Biochemist: The target is bacterial 6-carboxy-5,6,7,8-tetrahydropterin synthase: MLVSREFLLASAHNLPSYRGKCEKIHGHTYKLRITVEGEINEEGLAFDFKKLKEIVEEKVIKILDHTYLNEIIPVPSCENIAIWVWERLKDSLPLVEVRVWESPDTFVTLRIGKEGGE

The starting binder is this nanobody, numbered sequentially along its chain: QVQLQESGGGLVQAGSSLRLACAATGSSLRAYLMGWYRQAPGKQRGMVAIIFSGGYIKYADSVKGRFTISRDNAKNTVYLQMNSLKPEDTATYYCHAIFARYSGNNVDLYLYWGQGTQVTVSS

The predicted pose of the binder on its target:
Amino acid sequence: MLVSREFLLASAHNLPSYRGKCEKIHGHTYKLRITVEGEINEEGLAFDFKKLKEIVEEKVIKILDHTYLNEIIPVPSCENIAIWVWERLKDSLPLVEVRVWESPDTFVTLRIGKEGGE
Amino acid sequence: QVQLQESGGGLVQAGSSLRLACAATGSSLRAYLMGWYRQAPGKQRGMVAIIFSGGYIKYADSVKGRFTISRDNAKNTVYLQMNSLKPEDTATYYCHAIFARYSGNNVDLYLYWGQGTQVTVSS
């Protein structure tokens, strides 16, 4: 059974431009989706949504929200944000997927690789 | 299919050096990042060192100054030079890699683990 919750981050960053000066600091809203896997217990729950929310808020949101990401994630691309979030959560949750949206149509998805070159 | 093959582990005395290597096979794509994690008995697996395809490097505080990570992007191979080894460095060392596939506006990242190689440092 897969269980997902979504979270918003309002943070600032800058990314180095190719062969030029670093771009100026920009504010940005990201959306995160955290997906976990659990067995359905005797009460019909695969995973407690409140527990998922609490862990993600404590380990990720409280650290990144309203911050200058470059001080935490030196190159804060969407890829590196997803990787950082995965690392923060992997030992606390039965984590299956992290997705980070930079815009409604642009996102990065991190999953465990499968045999077969995925 | 992507596979990670570690080598270079062993039993050594404190103060000695070892060099670990890990090759990623089964993909012609350059890994987005490669690195090493370790796990001692009764502990969670923790990051030791990671290196991105662009050359950015991150170390755990406990190994900074003693371990050096490097990579050969053409061979999808990562190396860990471990100097001044201590008994506290005893662990199974796991190769780690993340591959990226770009499609339109989206990126799919896939993480992989090696089977691990034992490093034992005796006092």

Structural biologist: All the structures and binding effects here come from calculation rather than measurement.

Biochemist: What happens when the binder's Tyr32, in CDR1, goes to Trp?

Structural biologist: Predicted affinity falls sharply. Tyr32 rests against Glu79 and Ile83 on a target helix and hydrogen-bonds to its Asn80. With Trp, the calculation finds no reliable binding arrangement. The larger ring, lacking a hydroxyl, probably cannot reproduce that fit.

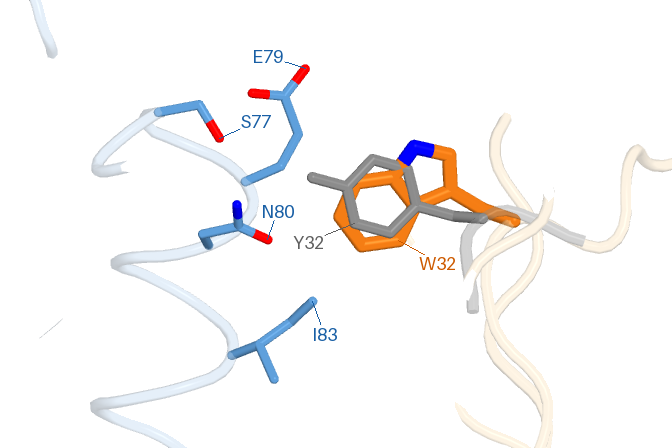
Tyr32 to Trp near the target's Glu79, Asn80 and Ile83, with the old side chain gray, the new one orange and target residues blue. These views use one predicted model apiece and draw its polar contacts as dashes; the text follows the consensus of the predictions, so the two can differ.

Biochemist: In CDR3, what about Tyr102 to Thr with Leu109 to Phe?

Structural biologist: The pair is strongly disfavored by the calculation. Tyr102 only grazes the target's Glu79. Leu109 sits between the target's helix (Glu79, Ile83) and strand (Val108, Leu110), while its backbone hydrogen-bonds to that strand's Thr109 and Arg111. The variant cannot be placed with confidence. A rigid ring may crowd this site, but either replacement could be responsible.

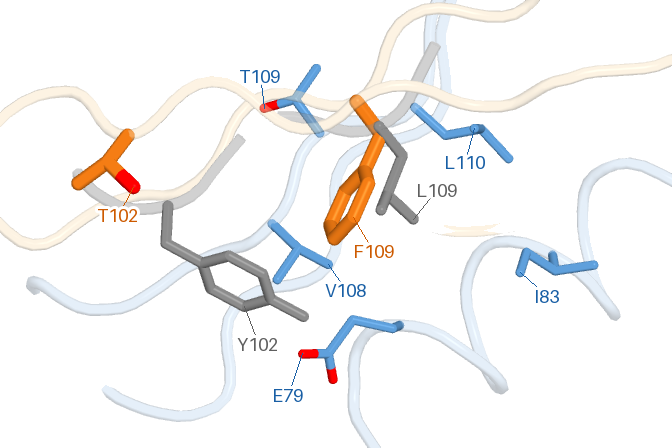
Leu109 to Phe and Tyr102 to Thr, with the target's Glu79, Ile83, Val108 and Leu110.

Biochemist: And Tyr56 to Phe, in CDR2?

Structural biologist: That is predicted to be neutral. Tyr56 leans on Pro74 in a target loop, whereas Phe keeps no consistent contact, so this interaction seems to contribute little. The parent sequence stays as it is.

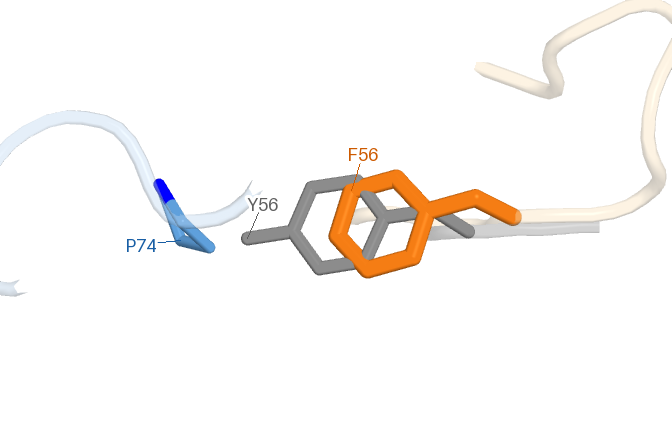
Tyr56 to Phe beside the target's Pro74.

Biochemist: The next trial combines Leu109 to Tyr and Tyr110 to Gln.

Structural biologist: It comes out far behind in the prediction, with no dependable model of the complex. Position 109 again receives an aromatic ring, and position 110 loses the ring that lies against the target's Gly113. Their effects cannot be separated.

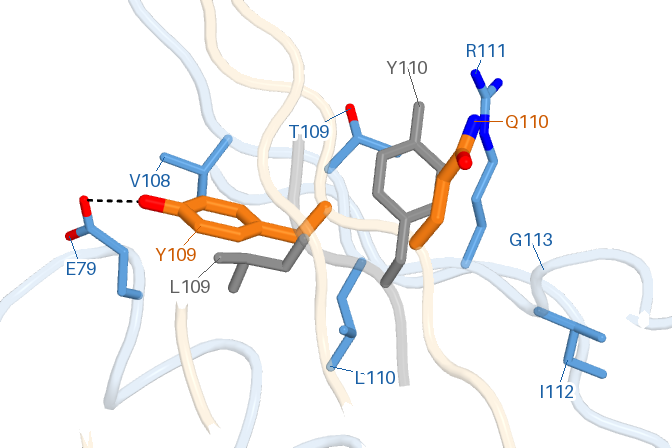
Leu109 to Tyr and Tyr110 to Gln along the target's Val108 to Gly113, with Glu79 nearby.

Biochemist: How does Asn106 to Phe fare with Leu111 to Trp, both in CDR3?

Structural biologist: They are predicted to be highly deleterious. Asn106 touches the target's Phe107 and hydrogen-bonds to its backbone, which a Phe side chain cannot do. Leu111 meets the target's Trp86 and pairs backbone to backbone with its Arg111 and Gly113. The variant's placement is uncertain; the missing polar group, the added bulk or both could explain it.

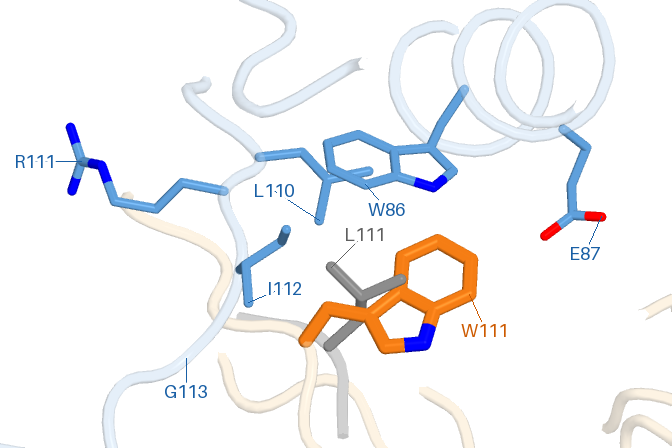
Leu111 to Trp near the target's Trp86, Leu110 and Ile112.

Biochemist: What if Leu109 to Tyr comes with Tyr56 to Asn?

Structural biologist: Predicted affinity drops steeply, and no convincing complex emerges. Tyr56's contact with the target's Pro74 already looks dispensable, so suspicion falls on the ring at 109, wedged between helix and strand. Still, Asn56 is untested alone.

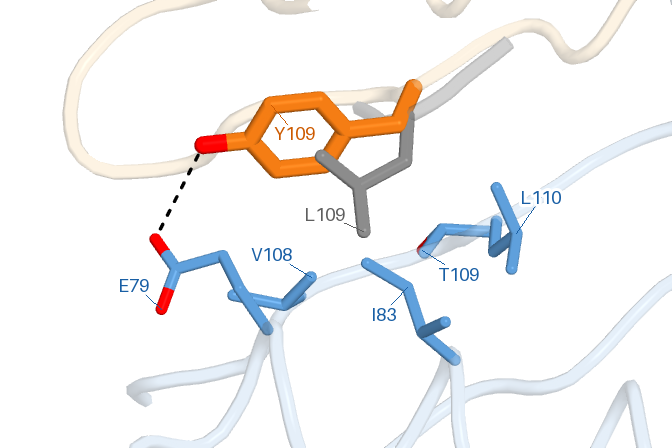
Leu109 to Tyr among the target's Glu79, Ile83, Val108 and Leu110.

Biochemist: And Leu109 to Met alone?

Structural biologist: It is favored by the calculation and enters the parent sequence. Met keeps the backbone bonds and the contacts with the target's Glu79, Val108 and Leu110, though Ile83 drops out in this model. The binder's Tyr110 also gains contact with the target's Arg111. A flexible, unbranched hydrophobic chain may settle into this space more easily than Leu or a ring.

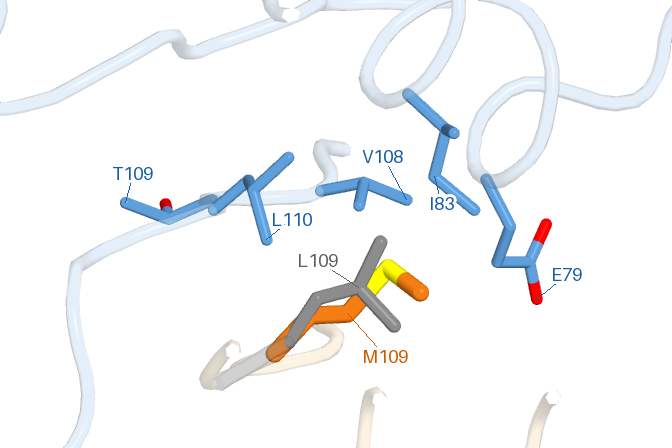
Leu109 to Met among the target's Glu79, Ile83, Val108 and Leu110.

Biochemist: On that background, what do Tyr32 to Lys and Tyr102 to Asn do?

Structural biologist: Together they are strongly disfavored by the calculation. In the parent sequence, Tyr102 now hydrogen-bonds to the target's Glu79, and Tyr32 holds the same helix. Neither new residue keeps a lasting contact, even though Lys might seem suited to an acidic neighbor. A new hydrogen bond from the binder's Tyr110 to the target's Arg111 does not compensate.

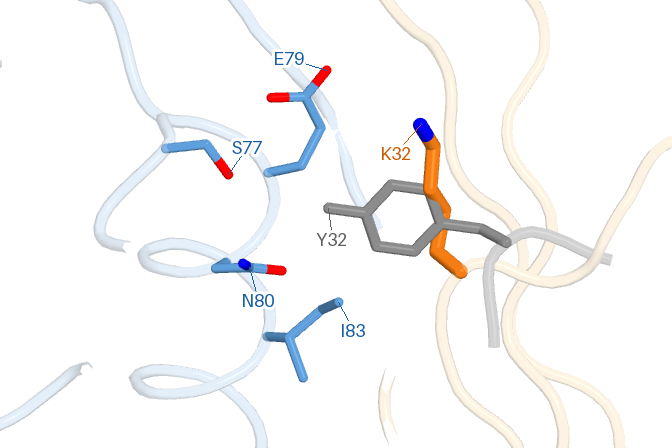
Tyr32 to Lys near the target's Glu79, Asn80 and Ile83.

Biochemist: How about Asn106 to Leu with Tyr112 to His, at the end of CDR3?

Structural biologist: That comes out behind in the prediction. Leu, like Asn, touches the target's Phe107. His keeps Tyr112's contact with the target's Gly113 but loses Lys114, while the binder's Tyr110 picks up the target's Glu115. The smaller ring may cover this loop less well, though Leu106 could share the cost.

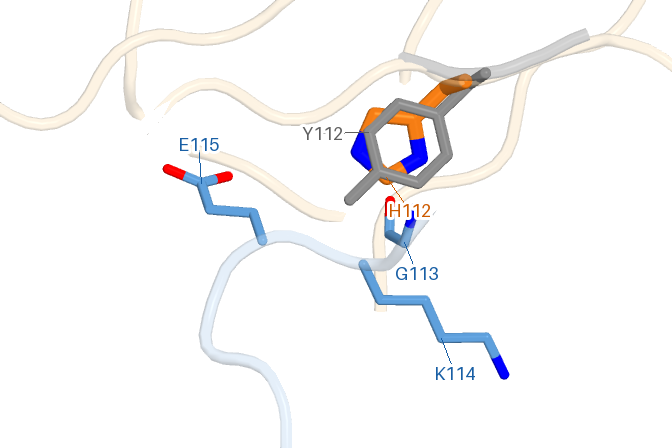
Tyr112 to His beside the target's Gly113, Lys114 and Glu115.

Biochemist: What about Ile98 to Leu, also in CDR3, with Leu111 to Phe?

Structural biologist: Predicted affinity falls a long way. Ile98 contacts the target's Ile83 and Leu110, and Leu111 nestles against its Trp86, Leu110 and Ile112. Both replacements stay hydrophobic, yet the model loses any clear binding position. Shape apparently matters on this patch, at one site or both.

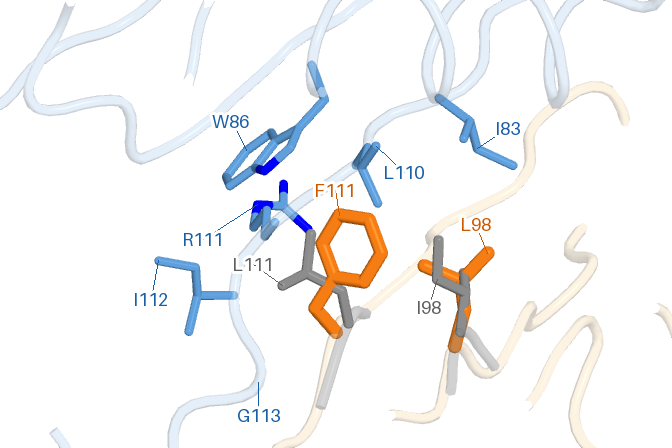
Leu111 to Phe and Ile98 to Leu, with the target's Ile83, Trp86, Leu110 and Ile112.

Biochemist: And Leu111 to Ile?

Structural biologist: The prediction is essentially unchanged. Ile retains the backbone bonds and the contacts with the target's Trp86 and Leu110, giving up Ile112. A similarly sized aliphatic chain seems sufficient, but the parent sequence keeps Leu.

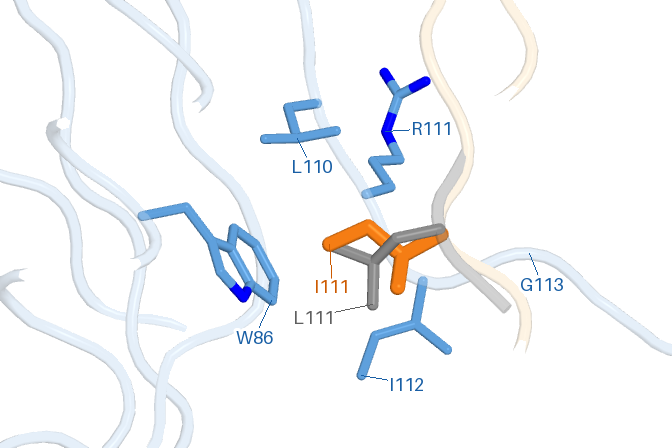
Leu111 to Ile near the target's Trp86, Leu110 and Ile112.

Biochemist: What does Asn105 to Arg do in CDR3?

Structural biologist: It is predicted to be neutral and is not carried forward. Arg keeps Asn's contact with the target's Thr106 and adds a salt bridge to the target's Asp105. Such a pairing at the interface's edge may barely repay the cost of shedding water and ordering a long side chain.

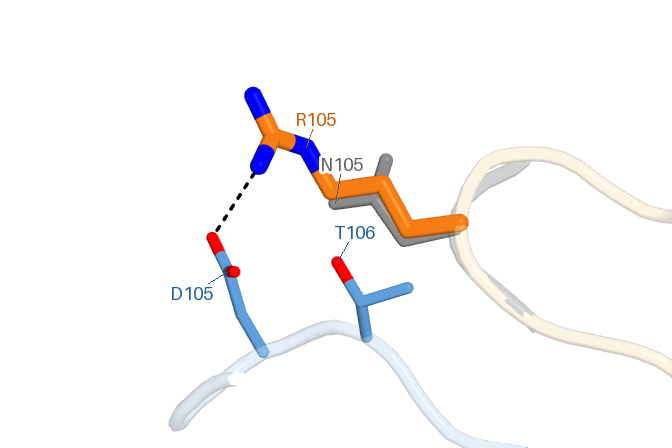
Asn105 to Arg beside the target's Asp105 and Thr106.

Biochemist: Nearby in CDR3, what about Arg101 to Tyr with Ser103 to Arg?

Structural biologist: Predicted affinity rises, and both join the parent sequence. Neither position touches the target consistently before or after, so the contacts do not explain the gain. An effect on the loop's shape is possible, and neither replacement can be credited alone.

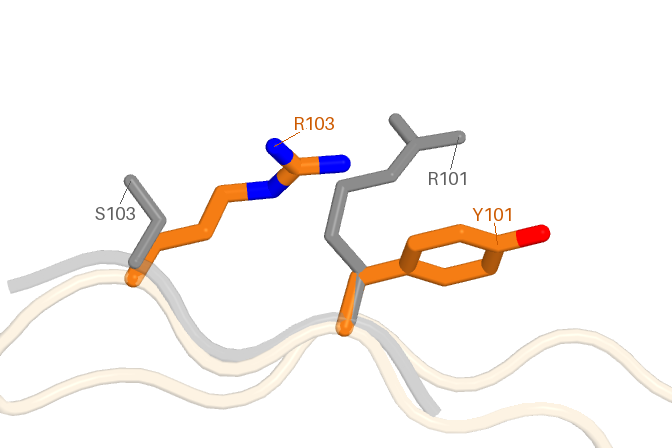
Arg101 to Tyr and Ser103 to Arg, with no target residue near enough to be drawn.

Biochemist: How does Leu111 to Glu fare?

Structural biologist: It is predicted to be severely deleterious, leaving no trustworthy binding arrangement. Glu would put a charge where Leu meets the target's Trp86, Leu110 and Ile112. Burying a carboxylate among those nonpolar side chains is probably costly.

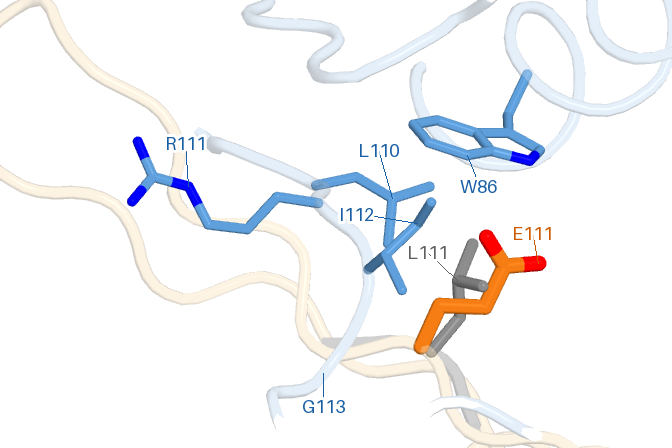
Leu111 to Glu, with the variant overlaid on the earlier design's pose, near the target's Trp86, Leu110 and Ile112.

Biochemist: And Val107 to Thr, in CDR3, with Leu111 to Ile?

Structural biologist: They come out level in the prediction, so neither is kept. Thr preserves Val's backbone bonds to the target's Phe107 and Thr109 and its contact with Val108, but loses Glu79. Ile111 behaves as before, and the binder's Asn105 gains a backbone bond to the target's Phe107. Thr is branched like Val, which may help preserve the strand pairing.

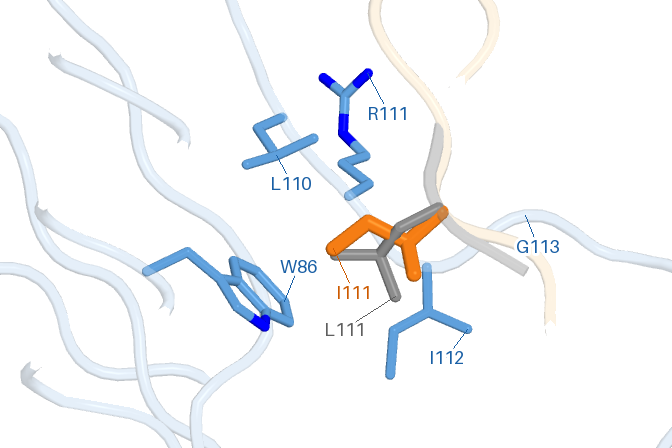
Leu111 to Ile with the target's Trp86, Leu110 and Ile112.

Biochemist: What about Tyr112 to Thr?

Structural biologist: It is disfavored by the calculation. Tyr lies against the target's Gly113, which Thr scarcely reaches, and a new contact between the binder's Tyr110 and the target's Gly116 does not make up for it. Glycine leaves its backbone exposed, and a broad ring probably covers it better.

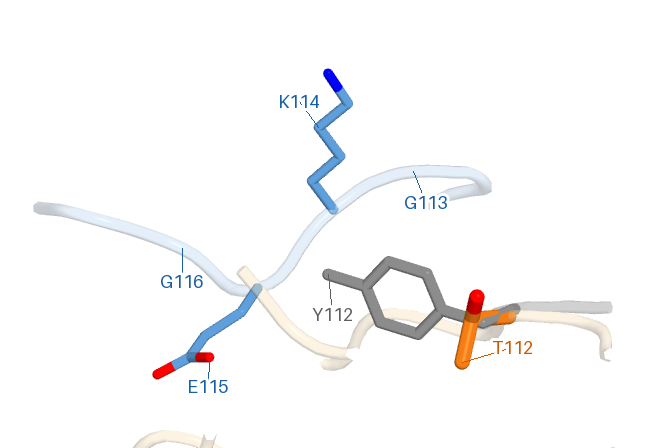
Tyr112 to Thr beside the target's Gly113 to Gly116.

Biochemist: And Asn106 to Asp with Tyr112 to Leu?

Structural biologist: That comes out far behind in the prediction. Asp still touches the target's Phe107 but loses the hydrogen bond to its backbone, plausibly because it lacks Asn's amide donor. Leu112 still reaches the target's Gly113. The binder's Leu111 loses the target's Ile112, while its Asn105 gains contacts with the target's Thr106 and Phe107. Either replacement could drive the decline.

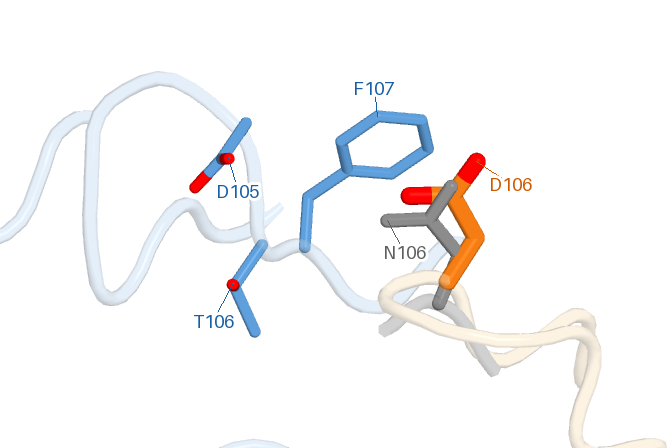
Asn106 to Asp near the target's Asp105, Thr106 and Phe107.

Biochemist: What happens with Tyr110 to Thr?

Structural biologist: Predicted affinity falls. Tyr rests on the target's Arg111 and Gly113, whereas Thr only brushes that stretch. Contact with the target's Leu110 is also lost by the binder's Leu111 and gained by its Ile98. Thr is probably too short to substitute for the ring.

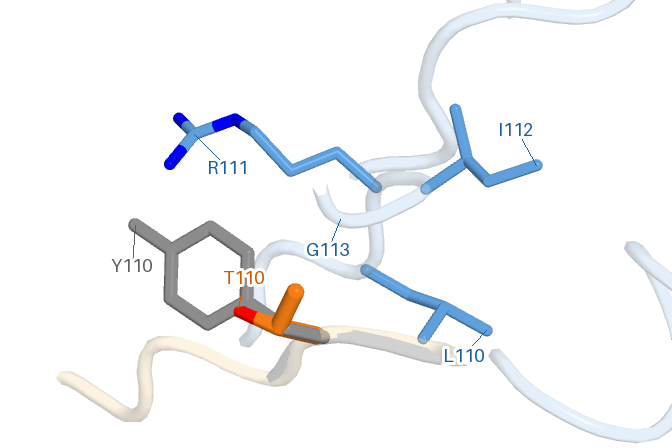
Tyr110 to Thr along the target's Leu110 to Gly113.

Biochemist: Which design is best overall?

Structural biologist: The one carrying Leu109 to Met, Arg101 to Tyr and Ser103 to Arg. It comes out ahead of the start in the prediction, with a confidently modelled interface in which Met109 does reach the target's Ile83.

Its sequence is: QVQLQESGGGLVQAGSSLRLACAATGSSLRAYLMGWYRQAPGKQRGMVAIIFSGGYIKYADSVKGRFTISRDNAKNTVYLQMNSLKPEDTATYYCHAIFAYYRGNNVDMYLYWGQGTQVTVSS

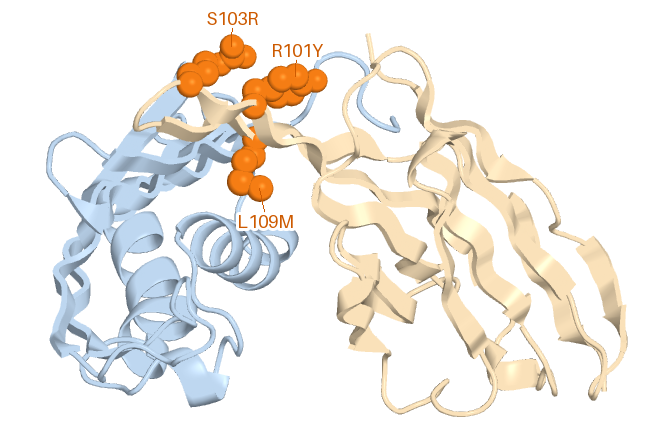
The whole final complex, with the target pale blue, the binder pale orange and the side chains that differ from the start as orange spheres.

Biochemist: So what does this target want from a binder?

Structural biologist: The predictions favor a CDR3 that pairs its backbone, through positions 107, 109 and 111, with the target from Phe107 to Gly113. They favor flexible Met at 109, Leu or Ile at 111, a small branched residue at 107, and Tyr at 110 and 112. Against the target's helix they favor Tyr32, and the best design also retains Ile98, Tyr102 and framework Tyr37, which hydrogen-bonds to the target's Glu87. Asn106 looks worth keeping, and Tyr101 with Arg103 is favored as a pair.

They argue against Trp at 32, Glu at 111 and Thr at 110 or 112. Aromatic rings at 109 or 111 also look risky, although those appear only alongside other replacements.